The binder covers a patch of strands and loops on a TfoX N-terminal domain-containing protein, where methionines and aromatic side chains lie among charged residues. The target sequence may represent just one domain of that protein.

Target sequence: MTPEQTSLVERVRSLIADEPLVREVSMFGGRSVMVNEKMIVSALKNGGLLVRVDAGRHDELLERPGAVQAEMGPGRDMGPGWIEVSAEAISDDERLSSWIGIAMDHNRTVTGGLAHTPGTGSARLRDKPGS

Starting binder, a 68-residue minibinder: QEPPLEQLSLADARSRAEFVLDIAPYSGLRREIRKLVRALRKVARRHNAPDDRALSRKIRELEEILAQ

The two are predicted to dock like this:
Amino acid sequence: MTPEQTSLVERVRSLIADEPLVREVSMFGGRSVMVNEKMIVSALKNGGLLVRVDAGRHDELLERPGAVQAEMGPGRDMGPGWIEVSAEAISDDERLSSWIGIAMDHNRTVTGGLAHTPGTGSARLRDKPGS
Amino acid sequence: QEPPLEQLSLADARSRAEFVLDIAPYSGLRREIRKLVRALRKVARRHNAPDDRALSRKIRELEEILAQ
């Protein structure tokens, strides 16, 4: 990881310390943070942040400072719900915290309904609120 | 600093498969998906978990994308 990625990942860890099932995985040049087995953000080599959000909020969130459509290589649009945020736009902790909260709202929506596995998946989620 | 795909833990393999599934509708990742499927099968063998349900389901979903 670059020094910029390392620093950003540490800031993200502090913001999600109480979330369940947190994992970090290096992929595609980024350091991705998984909550409940789905990616919320990825720390990019340039110090920016890839953010997974509700597709229905995509156009609204693109209006925020430093937000652009995320791409997986030139001309490879990642589609609605994937936003890249510049390092400058998240240099202050309040702005980073706002983006992390948006990513977590999406994560809770899709994993709360999808975390159920055959058997007692839903019960397991209720057993770890706020851990 | 990225580890080779074949050296991923089961949990990291599931995480990578899930991320690729999440972006697959919007990007031309056929070559990357094919390479990932091969690596995920090797990871499952390395950990003596060829029938891990979560990973096997994700592999099948990726293969369905490749089949169009």

The binder's first helix lies across the patch, assisted by its N-terminal loop and the start of its second helix. All structures and binding effects here are computed estimates that still need experimental testing. Each candidate is built from the running best and compared with it.

With tryptophan in place of the binder's Ala11, would the complex be more or less stable?

Result: Less stable, by prediction. Alanine, in the first helix, rests against the target's Arg23. Tryptophan keeps that contact and reaches the target's Glu37, but its bulk may sit poorly among charged neighbours.

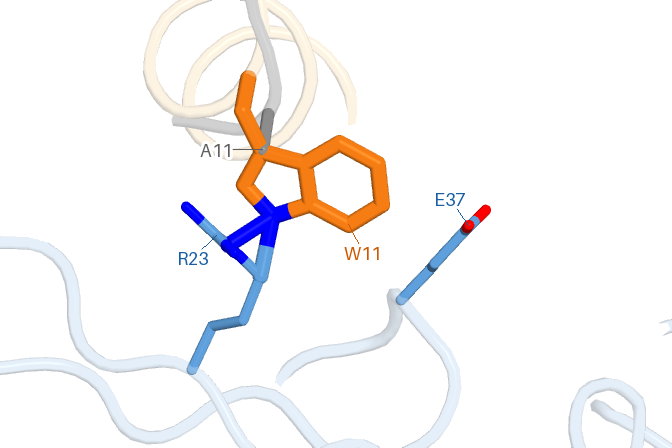
Tryptophan in place of Ala11 beside target Arg23 and Glu37, with the old side chain gray, the new one orange and target residues blue. Each close-up shows one of several predicted models, with close polar atoms joined by dashes; only those that persist from model to model count as bonds in the text.

Does asparagine in place of the binder's Ser27 improve binding?

Result: No, predicted binding stays about the same. Serine, at the end of the first helix, only grazes the target's Asp77. Asparagine hydrogen-bonds to the target's Arg76, perhaps gaining little because water can satisfy the same groups.

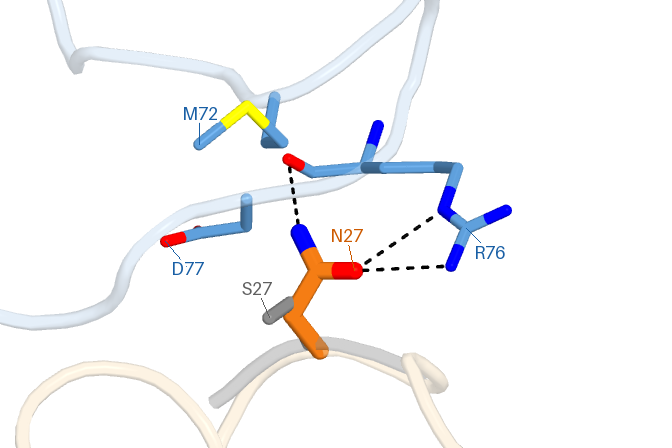
Asparagine in place of Ser27, with target Met72, Arg76 and Asp77.

With tyrosine in place of the binder's Asp12 and histidine in place of its Glu18, would binding suffer?

Result: Yes, binding is expected to suffer. The original first-helix acids form salt bridges with the target's Arg23 and Lys38, respectively. Losing those charges could matter, but the candidate cannot be placed reliably, and neither replacement can be blamed alone.

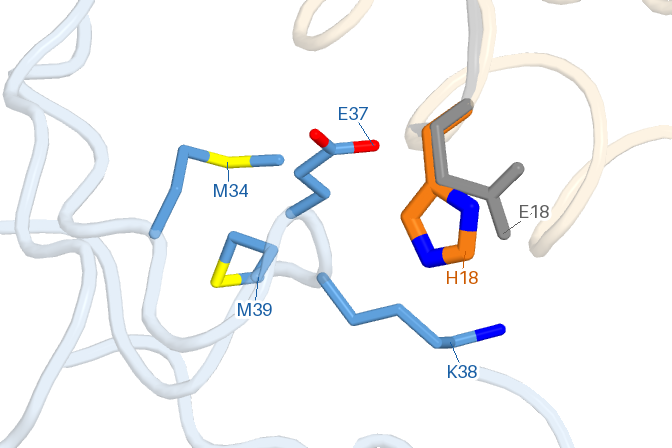
Histidine in place of Glu18, laid onto the earlier pose, with target Met34, Glu37, Lys38 and Met39.

What is the verdict on leucine in place of the binder's Gln1 and lysine in place of its Glu18?

Result: Detrimental, as modelled. Neither residue at position 1 holds a steady contact. Position 18 switches its salt bridge from the target's Lys38 to Glu37, and the binder shifts. Its Phe19 gains contacts, while its Ala11 and Asp12 lose the target's Arg23. The charge reversal is a plausible cause, though it is not tested alone.

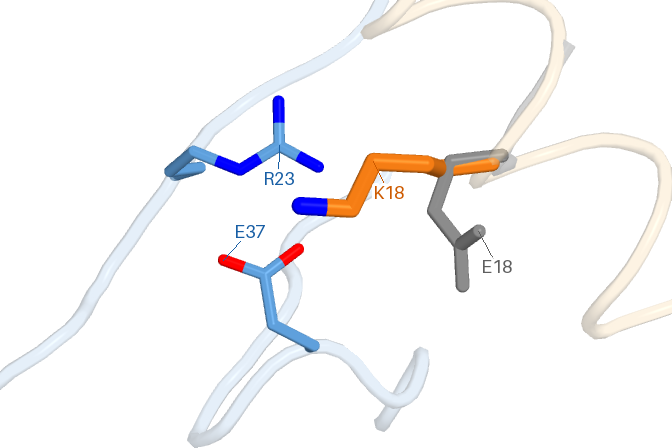
Lysine in place of Glu18 near target Arg23 and Glu37, with the old binder laid onto the new pose.

Would tryptophan in place of the binder's Glu2 make the complex more or less stable?

Result: The prediction is less stable. From the N-terminal loop, glutamate lies against the target's Met27 and Phe28 and hydrogen-bonds to the backbone at Phe28 and Gly29. Tryptophan keeps only the Phe28 packing, and the binder's Ala11 loses the target's Arg23. The ring probably cannot make up for the hydrogen bonds.

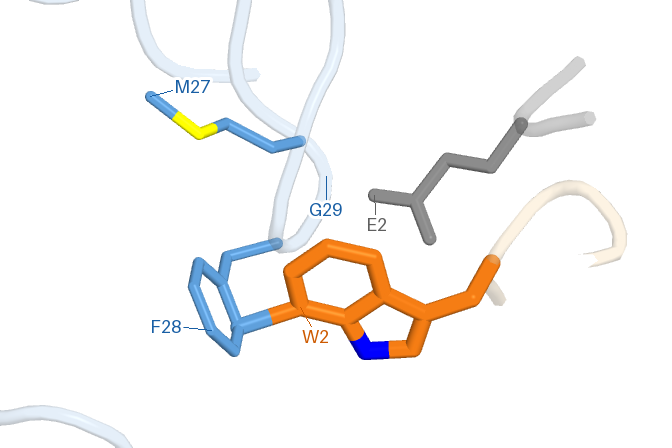
Tryptophan in place of Glu2 near target Met27, Phe28 and Gly29, with the old binder laid onto the new pose.

Do glutamine in place of the binder's Phe19 and glutamate in place of its Asp22 improve binding?

Result: No, predicted binding is far worse. Midway along the first helix, phenylalanine nestles among the target's Met27, Phe28, Met39, Met72, Met78 and Trp82, while aspartate pairs with the target's Arg52. The candidate has no dependable pose. A polar amide likely suits that oily pocket badly, though the longer acid may contribute.

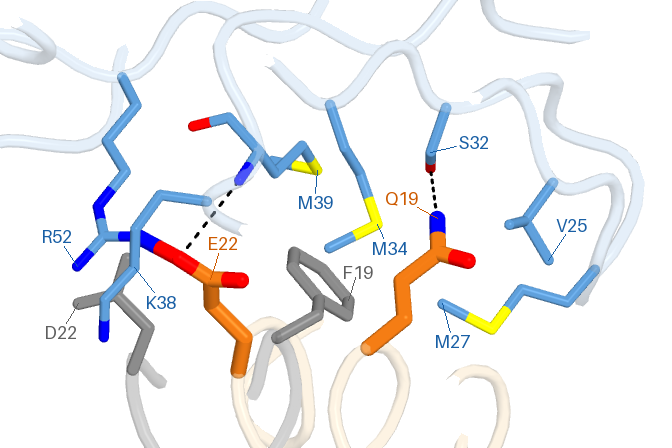
Glutamine in place of Phe19 and glutamate in place of Asp22, with target residues including Met27, Met39 and Arg52.

Would binding suffer with lysine in place of the binder's Glu2 and aspartate in place of its Leu29?

Result: Yes, severely, according to the prediction. Glutamate bonds to the target's backbone, and leucine, opening the second helix, brushes the target's Met72 and Arg76. Lysine cannot accept hydrogen bonds as glutamate does, and aspartate puts charge on a nonpolar position. Either could hurt, and the candidate's pose is too uncertain to tell.

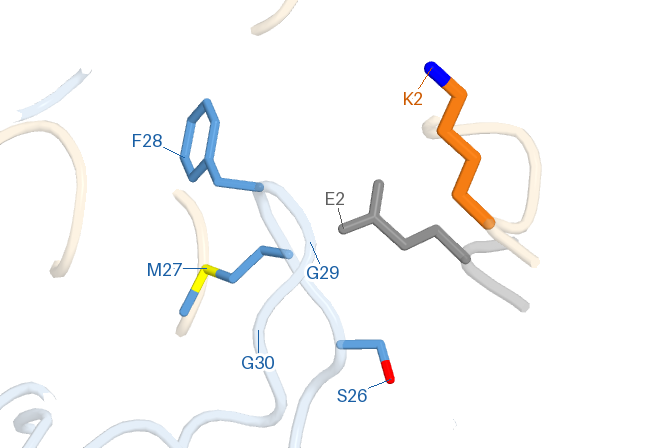
Lysine in place of Glu2, laid onto the earlier pose, with target Ser26 through Gly30.

How do glutamate in place of the binder's Asp12 and arginine in place of its Ser27 fare?

Result: They are predicted to be detrimental. Despite keeping its charge, position 12 loses the target's Arg23 and Val25. Arginine skims the target's Met78 where serine skimmed Asp77. The binder shifts, giving its Phe19 new neighbours but costing contacts at its Ala11, Ser15 and Glu18. Either longer side chain might disturb the fit.

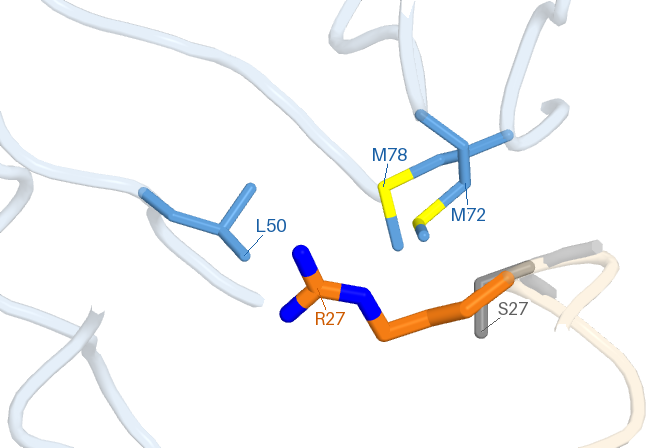
Arginine in place of Ser27 near target Leu50, Met72 and Met78, with the old binder laid onto the new pose.

With alanine in place of the binder's Ser27 and glutamine in place of its Ala44, is the complex more or less stable?

Result: More stable, as computed, so both replacements enter the running best. Alanine lightly touches the target's Arg76 as well as the Asp77 that serine grazed. Position 44, in the second helix, has no lasting contact before or after. Alanine may steady the helix end, but the contacts explain little and the credit cannot be divided.

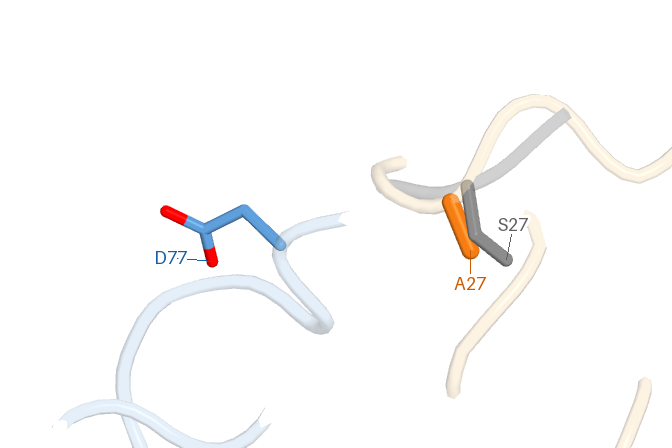
Alanine in place of Ser27, beside target Asp77.

Does arginine in place of the binder's Tyr26 strengthen binding?

Result: No, modelled binding is worse. Late in the first helix, tyrosine covers the target's Met78, Gly79 and Pro80. Arginine loses Met78, and the binder's Ala11 and Asp22 lose polar links to the target's Arg23 and Lys38. A flat ring probably suits this loop better than a flexible, charged chain.

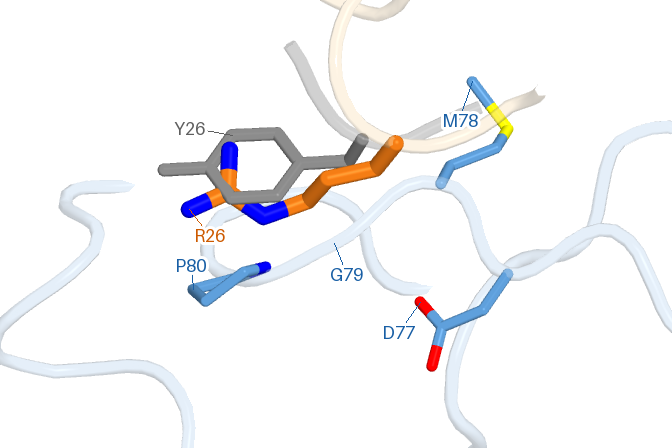
Arginine in place of Tyr26, with target Asp77, Met78, Gly79 and Pro80.

Would tyrosine in place of the binder's Arg16 hurt binding?

Result: No, binding is predicted to improve, and tyrosine joins the running best. Both side chains reach from the first helix to the target's Met27 and Phe28. An aromatic ring plausibly matches these nonpolar partners better, even though the binder's Asp22 loses a salt bridge to the target's Lys38.

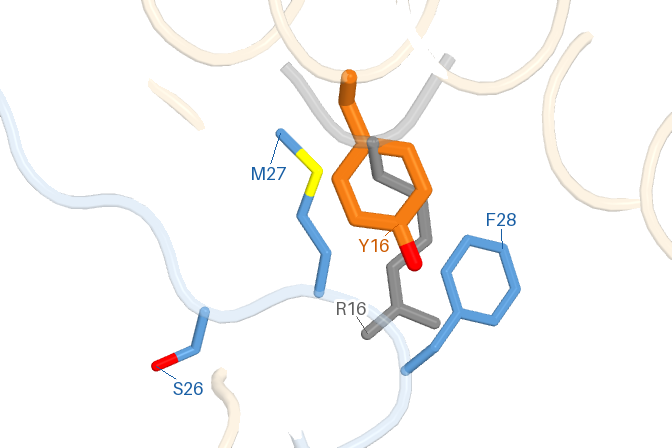
Tyrosine in place of Arg16, with target Ser26, Met27 and Phe28.

What is the verdict on phenylalanine in place of the binder's Lys58?

Result: Beneficial, by prediction, and it is carried into the running best. Neither side chain at this third-helix position touches the target consistently, so the contacts do not explain the gain.

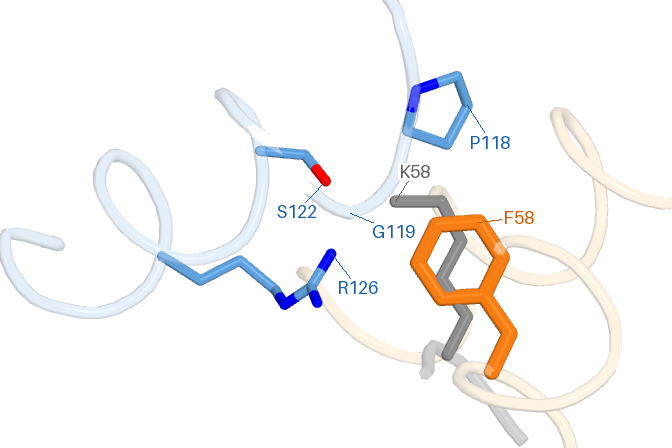
Phenylalanine in place of Lys58, with target Pro118, Gly119, Ser122 and Arg126.

Is the complex more or less stable with tyrosine in place of the binder's Leu29?

Result: About equally stable in the model, so leucine stays. Tyrosine leans on the target's Arg76, which leucine only brushes. The first helix gains polar links to the target's Glu37 but loses packing against Leu50 and Met72, and these changes may cancel.

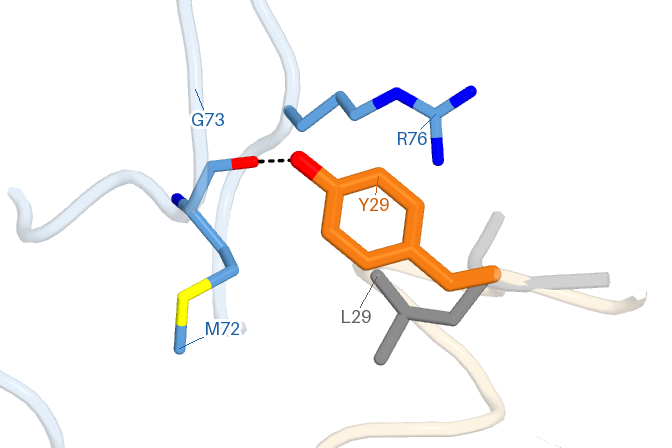
Tyrosine in place of Leu29, with target Met72, Gly73 and Arg76.

Does isoleucine in place of the binder's Val20 improve binding?

Result: No, computed binding hardly changes, and valine remains. Both branched side chains meet the target's Phe28 from the first helix, suggesting that valine is already large enough. New polar links to the target's Glu37 and Arg52 come with lost contact between the binder's Phe19 and the target's Leu50.

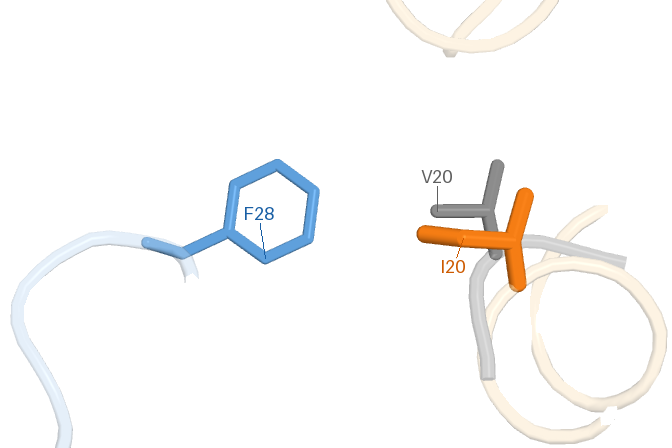
Isoleucine in place of Val20, beside target Phe28.

Would binding suffer with asparagine in place of the binder's Asp12?

Result: No, it is expected to hold steady, and the running best keeps aspartate. Asparagine still touches the target's Val25 and exchanges the Arg23 salt bridge for a hydrogen bond to the target's Glu24 backbone. Since the larger tyrosine and glutamate appear only in candidates that fare worse, size may matter more here than charge.

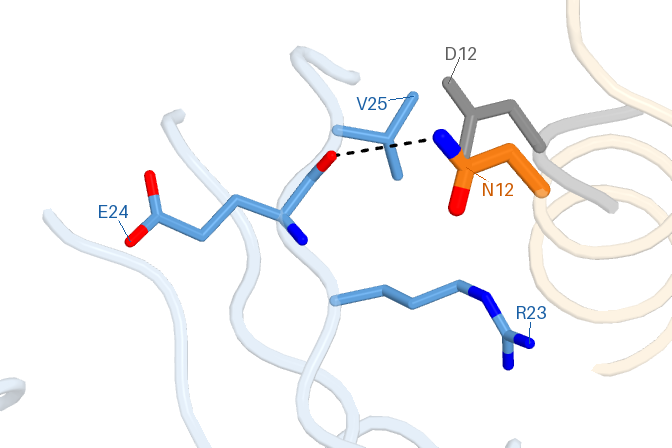
Asparagine in place of Asp12, with target Arg23, Glu24 and Val25.

How does isoleucine in place of the binder's Leu29 fare?

Result: Neutral, as predicted, so leucine is retained. Both make only glancing contact with the target's Arg76. Together with the tyrosine result, this suggests that the position tolerates several hydrophobic shapes.

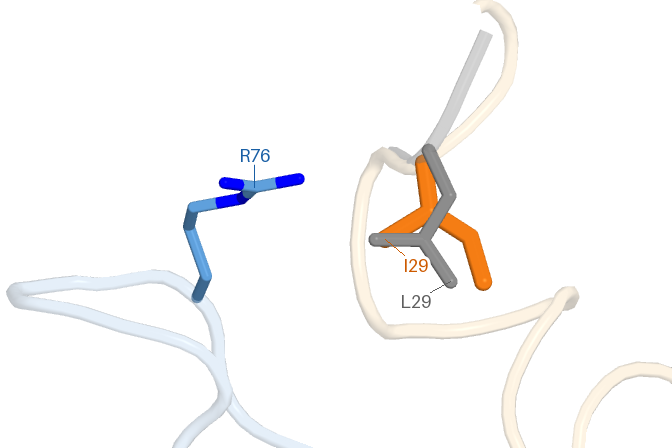
Isoleucine in place of Leu29, beside target Arg76.

The best design overall carries Tyr16, Ala27, Gln44 and Phe58. It is predicted to bind far better than the starting binder, with a confidently modelled interface.

Final sequence: QEPPLEQLSLADARSYAEFVLDIAPYAGLRREIRKLVRALRKVQRRHNAPDDRALSRFIRELEEILAQ

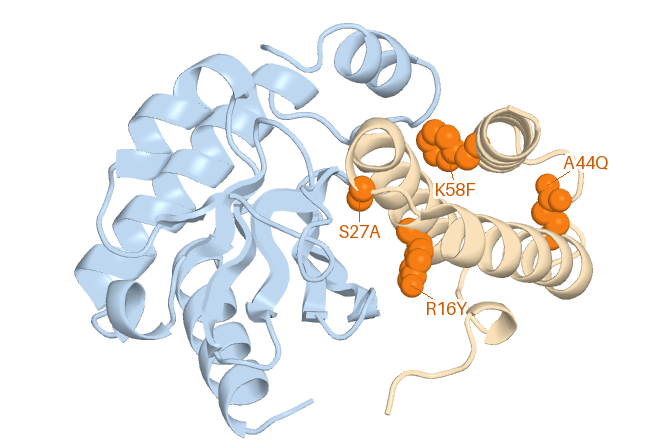
The whole final complex, with the target pale blue, the binder pale orange and side chains that differ from the start as orange spheres.

Against this target, the predictions favor a helix with a nonpolar, aromatic face. The binder's Phe19 and Ile23 occupy the methionine-rich surface around the target's Trp82. Its Tyr16 and Val20 meet the target's Phe28, and its Tyr26 covers the target's Met78 to Pro80. Small residues appear to suit binder positions 11 and 27.

Around that core, the favored design keeps acids: binder Glu2 bonds to the target's backbone, while binder Glu18, Asp22 and Glu32 pair with target Lys38, Arg52 and Arg76, respectively. Binder position 12 accepts either aspartate or asparagine.

The predictions argue against tryptophan at binder positions 2 and 11 and arginine at 26. On evidence from paired replacements only, they also discourage a polar residue at 19, lysine at 2 or 18, aspartate at 29, and longer side chains such as glutamate at 12 or arginine at 27.